The target was a DUF6879 domain-containing protein from Actinomycetes.

Target sequence: MLLTEAELGDLLASFSVSAFRFELRDRYNSTVGAEPYRKWLAGESDDYAWHQSWMQKVSQDTAAGKAWQRVRIVSVPASDYTRYSIEVGRLSVEAGEDIRYLRRDLAKSLGLRPYDAWLLDDSRLVWLHFKDSDDTFTGAELVTDPEIIARHRSWQDLAWKRALPLAEFASKLVS

Starting minibinder: DRLRELLRRLEEYRPSPYLFYAIFGFGFAPPGGDGDITERQAEAALEEYERLRENFENAEENVRRSREANSRWDRD

Structure prediction before any mutation:
């Protein structure tokens, strides 16, 4: 079922227990992200004020017992965008988001066939669609097929078990 | 001024404070004070809302094309 903008926002506002993001792309291209990323690439300073409302949301939800989780499947050697996502992600982890990284070659060897998705309360699966040519968002849909949902949960559990916490993954990139 | 007008438009059009994070993994919203966001950031947010609106209005065709093109996992 294709989701409207309001329906997607309402799903993410209304989960009770957990929200799990499965990321499979090395880059997500957005207008809002372009200037912060340009600054980071250029070595210019950024106070990350644009990210503060998210950190407040995560902190509030975490204090209320809700979990925000994210696994990022990434190529190695790490792209500039992946390195940037680690630097921004440190702030999100400080706020309580559990972010882990999994090498794409390992994910493929494990037989994972993921899609960009949110799994809400371990039950409601939302596919996010992106265009391969430029990594821009093209739509979202609620997946209702229980076989597809069960397969996604299996892949998510395996990926989560094998992924490294952000700080550990980052330390292995330096060394 | 320009920034104040942009912030007014953002408040008028923003359907969910978490929409950008839901899609892109960024939280982009003004923090508790209006002076913490630059004019450039406000313009980028409005442009993104316009793109998202267009994408959701055209979602059937956009999603169909993305499914056909965005199968790189299967192509490996």
């Amino acid at each position: 079922m294709l989701l409207t903008e309001a329906e997607l926002g309402d799903l993410l506002a209304s989960f009770s227990v957990s929200a799990f993001r499965f990321e499979l792309r090395d880059r997500y291209n957005s207008t809002v992200g372009a200037e912060p990323y340009r600054k980071w690439l250029a070595g210019e300073s950024d106070d990350y004020a644009w990210h503060q409302s998210w950190m407040q949301k995560v902190s509030q939800d975490t204090a209320a017992g809700k979990a925000w989780q994210r696994v990022r499947i990434v190529s190695v050697p790490a792209s500039d965008y992946t390195r940037y996502s680690i630097e921004v992600g440190r702030l999100s982890v400080e706020a309580g988001e559990d972010i882990r990284y999994l090498r794409r070659d390992l994910a493929k060897s494990l037989g994972l066939r993921p899609y960009d998705a949110w799994l809400l309360d371990d039950s409601r699966l939302v596919w996010l669609h992106f265009k391969d040519s430029d990594d821009t968002f093209t739509g979202a849909e609620l997946v209702t097929d229980p076989e597809i949902i069960a397969r996604h949960r299996s892949w998510q559990d395996l990926a989560w078990k094998r992924a490294l916490p952000l700080a550990e993954f980052a330390s292995k990139l330096v060394s | 001024d320009r920034l104040r007008e942009l912030l007014r438009r953002l408040e008028e059009y923003r359907p969910s404070p978490y929409l950008f994070y839901a899609i892109f993994g960024f939280g982009f919203a003004p923090p508790g004070g209006d002076g913490d966001i630059t004019e450039r950031q406000a313009e980028a947010a409005l442009e993104e809302y316009e793109r998202l609106r267009e994408n959701f209005e055209n979602a059937e065709e956009n999603v169909r094309r993305s499914r056909e093109a965005n199968s790189r996992w299967d192509r490996d």

Every structure and outcome here was predicted by computer and judged at the binding interface, not measured.

## Candidate 1: the third helix

E60D, S71L and R72M together ranked level with the parent, our starting design. Binder Asp60 kept the contact that glutamate had made with target Leu2, while Leu71 found no lasting partner. Met72 removed a positive charge from beside target Arg25 and rested against target Asp132. Relieving a repulsion sounded helpful, but the set brought no net gain and was dropped.

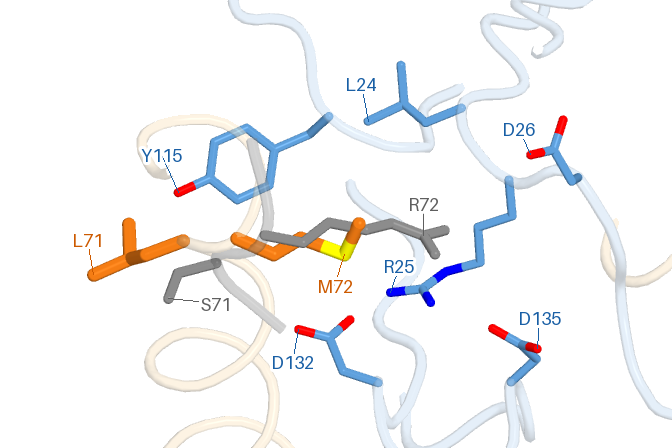
R72M and S71L near target Arg25 and Asp132, with old side chains in gray, new ones in orange and target residues in blue. The close-ups each come from a single predicted structure, whose polar contacts are dashed; the text goes by what most predictions agree on, which may be fewer bonds.

## Candidate 2: glutamine at 21

The calculation neither favored nor disfavored Y21Q, so the parent stayed. In the binder's second helix, Tyr21 had hydrogen-bonded to target Trp54, Arg70 and Glu97 and leaned on Trp118. Glutamine retained only a contact with Trp54. New interactions elsewhere, including a hydrogen bond from the backbone of binder Ile23 to target Arg21, may have compensated.

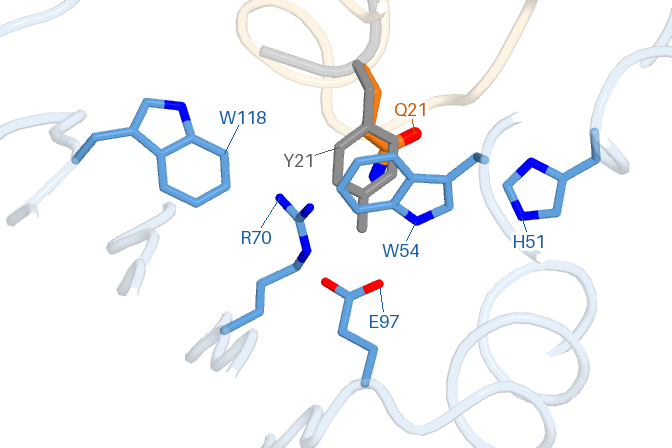
Y21Q among target Trp54, Arg70, Glu97 and Trp118.

## Candidate 3: phenylalanine at 21

Y21F came out even with the parent and was not kept. Removing the hydroxyl erased this residue's hydrogen bonds, while the ring still lay against target Trp54, Arg70 and Trp118 and also met Trp68. Apparently those bonds added little, perhaps because a polar group must give up water to form them.

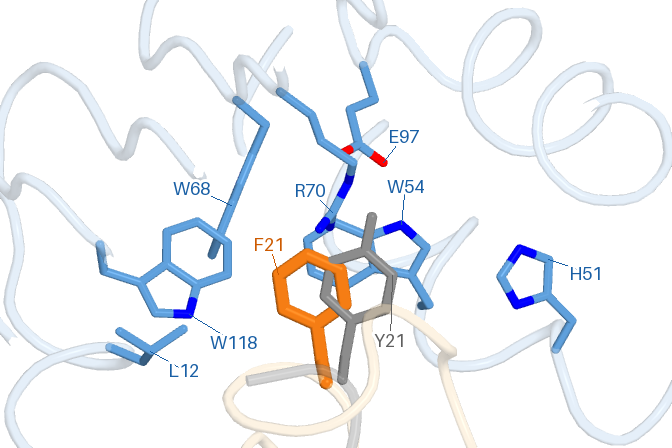
Y21F with target Trp54, Trp68, Arg70 and Trp118.

## Candidate 4: tyrosine at 47

With E47Y, the ranking held steady and the parent remained. Glutamate and tyrosine both contacted target Thr31 from the binder's third helix, so the larger aromatic side chain reached no additional partner.

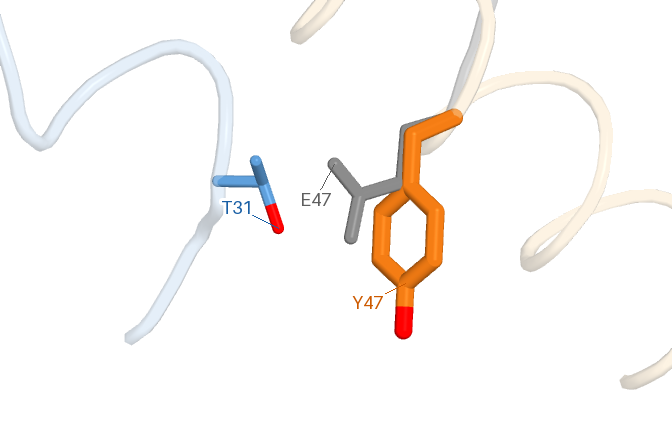
E47Y beside target Thr31.

## Candidate 5: threonine at 66

S66T ranked higher and became the new parent. Both serine and threonine hydrogen-bonded to Thr138 on a target strand. Elsewhere, the backbone of binder Ile23 gained a hydrogen bond to target Arg21, while a few packing contacts disappeared. Threonine's extra methyl group may have steadied the hydroxyl, though the contacts did not clearly explain the gain.

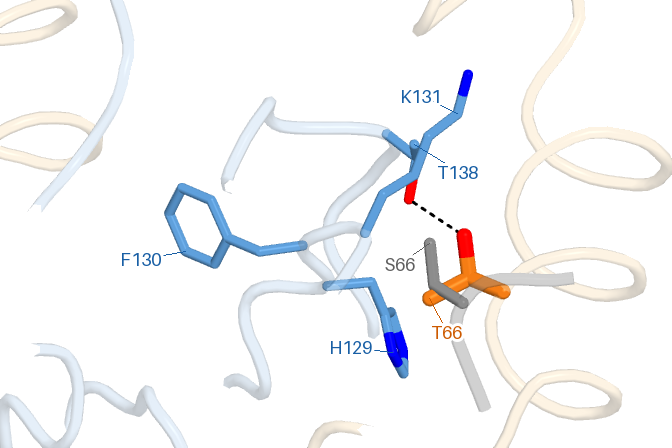
S66T near target His129, Phe130 and Thr138.

## Candidate 6: positions 21, 24 and 71

Combining Y21F, F24Y and S71D made no real difference by the score, and none was retained. Binder Phe21 kept only target Trp54. In the following loop, Tyr24 still met target Ser30 and Phe137 but lost Phe130, and its hydroxyl made no hydrogen bond to the target. Binder Asp71 had no consistent contact.

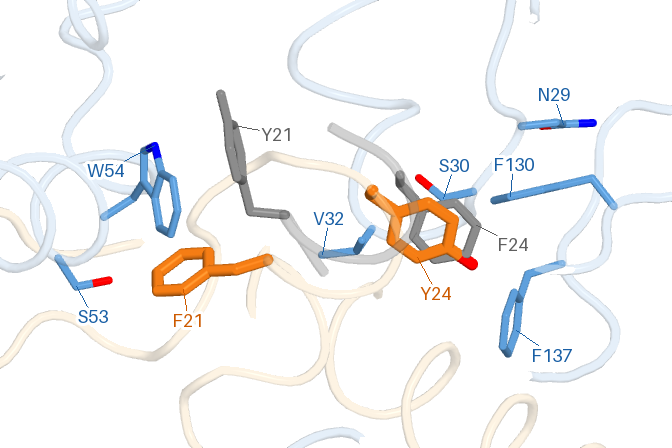
F24Y and Y21F with target Ser30, Trp54, Phe130 and Phe137.

## Candidate 7: positions 20, 21 and 55

F20L, Y21F and N55W came out behind in the prediction and were discarded. Binder Leu20 preserved the contact with target Val32, and Phe21 again gave up the tyrosine's hydrogen bonds. In the third helix, Trp55 spread across target Thr136, Phe137 and Thr138 but lost asparagine's hydrogen bond to the Phe137 backbone. Since Y21F alone had been neutral on the earlier parent, that lost backbone bond and the smaller side chain at 20 were the likelier causes.

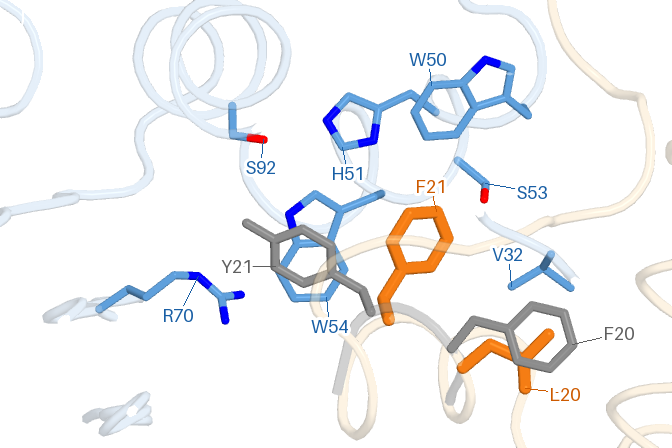
Y21F and F20L near target Val32, His51, Trp54 and Arg70.

## Candidate 8: positions 18, 63 and 72

The set Y18V, V63D and R72K was disfavored by the calculation, leaving the parent in place. Binder Val18, in a loop, reached target Lys57 but no longer Trp54. Asp63 kept target Leu2 but lost His129 and Gly139, and Lys72 largely gave up arginine's contacts with target Arg25 and Asp132. Losing an aromatic ring or placing a charge where valine had nestled could each have hurt, but the effects could not be separated.

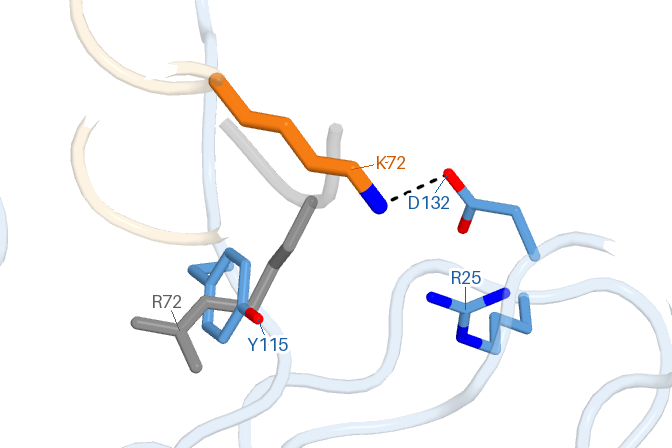
R72K near target Arg25, Tyr115 and Asp132, with the old binder superimposed on the new pose.

## Candidate 9: position 56 and the tail

F56Y, R75H and D76G ranked lower than the parent and went no further. Binder Phe56 had lain against target Thr4, Glu5 and Phe137, whereas tyrosine met Leu3 and Thr4, perhaps shifting to accommodate its hydroxyl. His75 lost arginine's salt bridge and hydrogen bond to target Asp132, while Gly76 replaced an aspartate that had been only marginally involved. Either of the first two changes might have accounted for the decline.

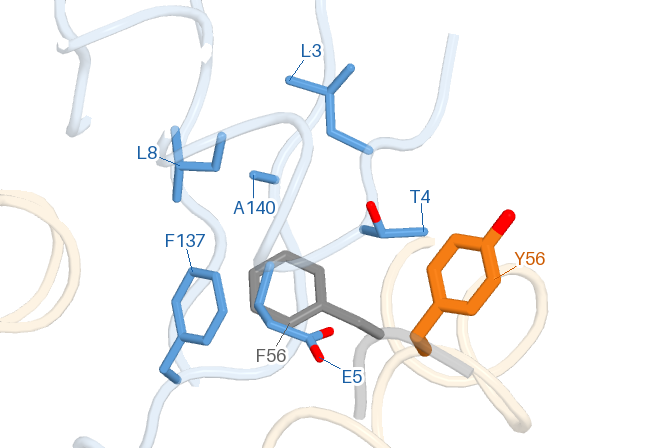
F56Y among target Leu3, Thr4, Glu5 and Phe137.

## Candidate 10: phenylalanine at 73

W73F tied with the parent in the prediction and was set aside. Although binder Trp73 had made extensive contacts in the starting model, it had no persistent partner in this parent. Phenylalanine picked up only target Ser133. Such shifting contacts suggested that this position was not a dependable anchor.

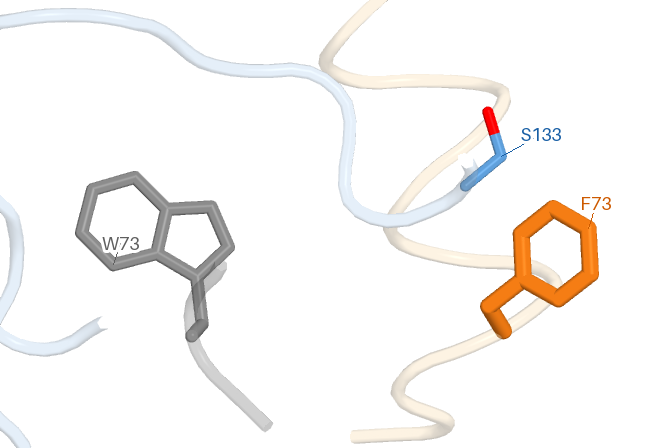
W73F beside target Ser133, with the old binder overlaid on the new pose.

## Candidate 11: positions 19, 25 and 67

L19R, G25K and R67H were far inferior by the score, so the parent stood. This binder could not be placed reliably, leaving only the old contacts to reason from. Binder Leu19 had sat against target Glu5 and Leu8, Gly25 had grazed target Glu23 and Arg72, and Arg67 had formed a salt bridge with target Glu141. Long, charged side chains at 19 and 25 may have fitted poorly, and histidine probably could not sustain that bridge.

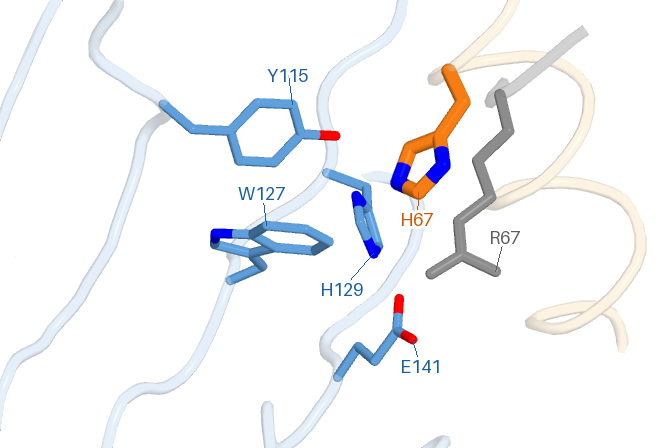
R67H with target Trp127, His129 and Glu141.

## Candidate 12: positions 24 to 26

The loop mutations F24A, G25P and F26G came out behind and were not adopted. Binder Phe24 had covered target Ser30, Phe130 and Phe137, and Phe26 had rested on target Tyr81, Tyr84 and Val88. All three new residues made only glancing contacts. Stripping two rings from these largely hydrophobic surfaces was the likely cost, although proline's own effect remained unknown.

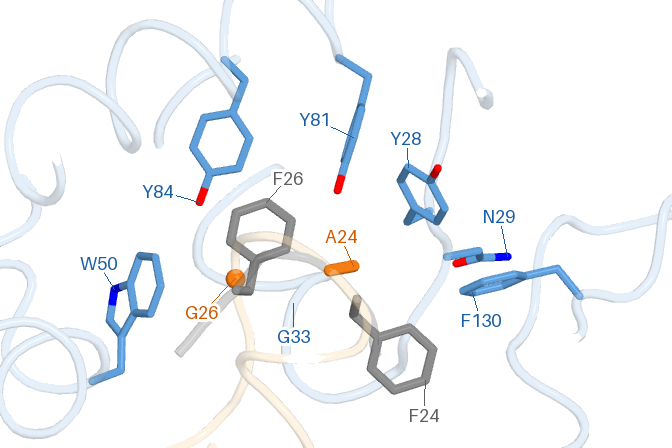
F26G and F24A near target Tyr28, Trp50, Tyr81, Tyr84 and Phe130.

## Candidate 13: positions 51, 59 and 60

With R51Y, A59K and E60N, the design ranked far lower and was dropped. No trustworthy arrangement of the complex emerged. In the parent's third helix, Arg51 had hydrogen-bonded to target Thr31, Ala59 had skimmed target Leu2 and Thr138, and Glu60 had contacted that same leucine. Lysine may have crowded a space suited to alanine, but the cause stayed uncertain.

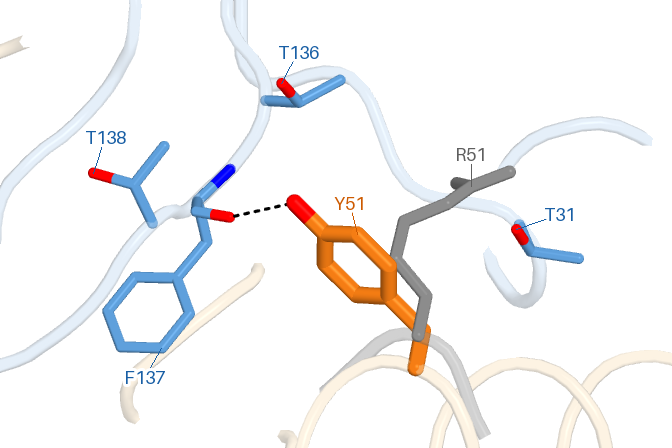
R51Y near target Thr31, Thr136 and Phe137.

## Candidate 14: positions 18, 21 and 25

Y18F, Y21R and G25P came out far ahead in the prediction, and all three joined S66T in the new parent. Binder Phe18 kept target Trp54 and Lys57 and added Leu12, a natural partner for a less polar ring. Arg21 stayed against target Trp54 and hydrogen-bonded to His51 instead of Arg70 and Glu97. Pro25 settled against target Tyr28, and binder Ser16 gained a hydrogen bond to the backbone of target Gly9.

Proline may also have stiffened the loop. It had appeared in candidate 12 too, but here both neighboring phenylalanines remained, so any benefit may have depended on them. None of the three mutations was tested alone, and the credit belonged to the combination.

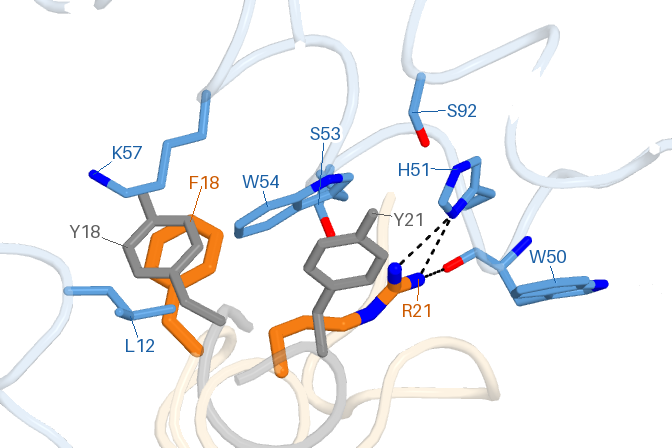
Y21R and Y18F among target Leu12, His51, Trp54 and Lys57.

## Candidate 15: serine at 28

F28S ranked alongside the parent and was not carried forward. In the binder's loop, Phe28 had leaned on target Trp50 and shared a backbone hydrogen bond with target Val32. Serine only brushed those residues. That the loss cost so little suggested this ring was dispensable, though contacts also shifted elsewhere.

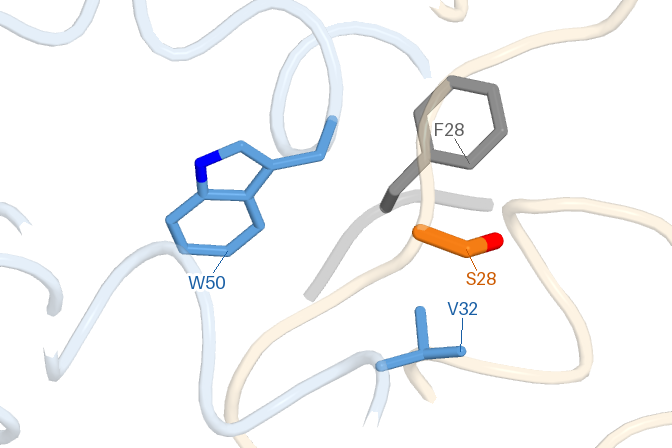
F28S beside target Val32 and Trp50.

## The resulting design

The best design overall was candidate 14, carrying Y18F, Y21R, G25P and S66T. It ranked far higher than the start, and its interface was predicted with confidence.

Final sequence: DRLRELLRRLEEYRPSPFLFRAIFPFGFAPPGGDGDITERQAEAALEEYERLRENFENAEENVRRTREANSRWDRD

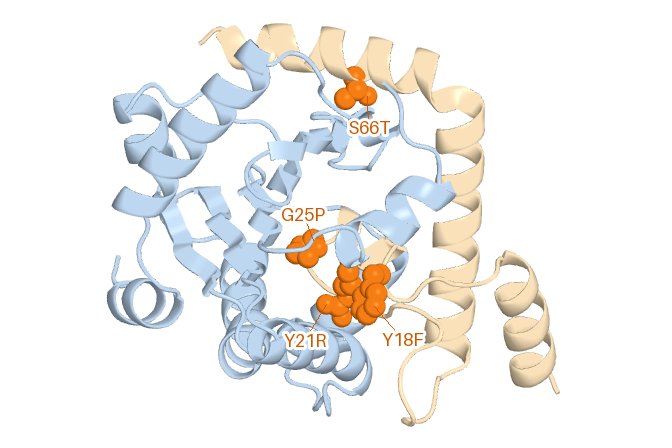
The whole final complex, with the target in pale blue, the binder in pale orange and side chains that differ from the start as orange spheres.

So what did this target want from a binder? The predictions favored a hydrophobic core around the binder's second helix. Phe18, Leu19, Ala22 and Ile23 together covered target Leu8, Leu12, Trp54, Phe130 and Phe137. In the adjoining loop, Phe24, Pro25 and Phe26 presented rings to target aromatics, including Tyr28, Trp50, Tyr81 and Tyr84. Binder position 21 tolerated varied chemistry, with every variant contacting target Trp54, and arginine belonged to the favored combination.

Along the third helix, the predictions favored nonpolar Phe56 and Val63 beside well-placed polar groups: Asn55 bonded to the backbone of target Phe137, Thr66 to target Thr138, and Arg67 paired with target Glu141. Only threonine at 66 improved the ranking as a single mutation.

The warnings all came from combined mutations, so each was tentative. The calculation disfavored sets that removed the binder's rings at 18, 20, 24 or 26, introduced charges at 19, 25, 59 or 63, or enlarged residues 55 or 56. Substitutions at 28, 47, 71 and 73 changed little. Overall, the predictions favored preserving the hydrophobic core and its polar anchors while refining the fit around them.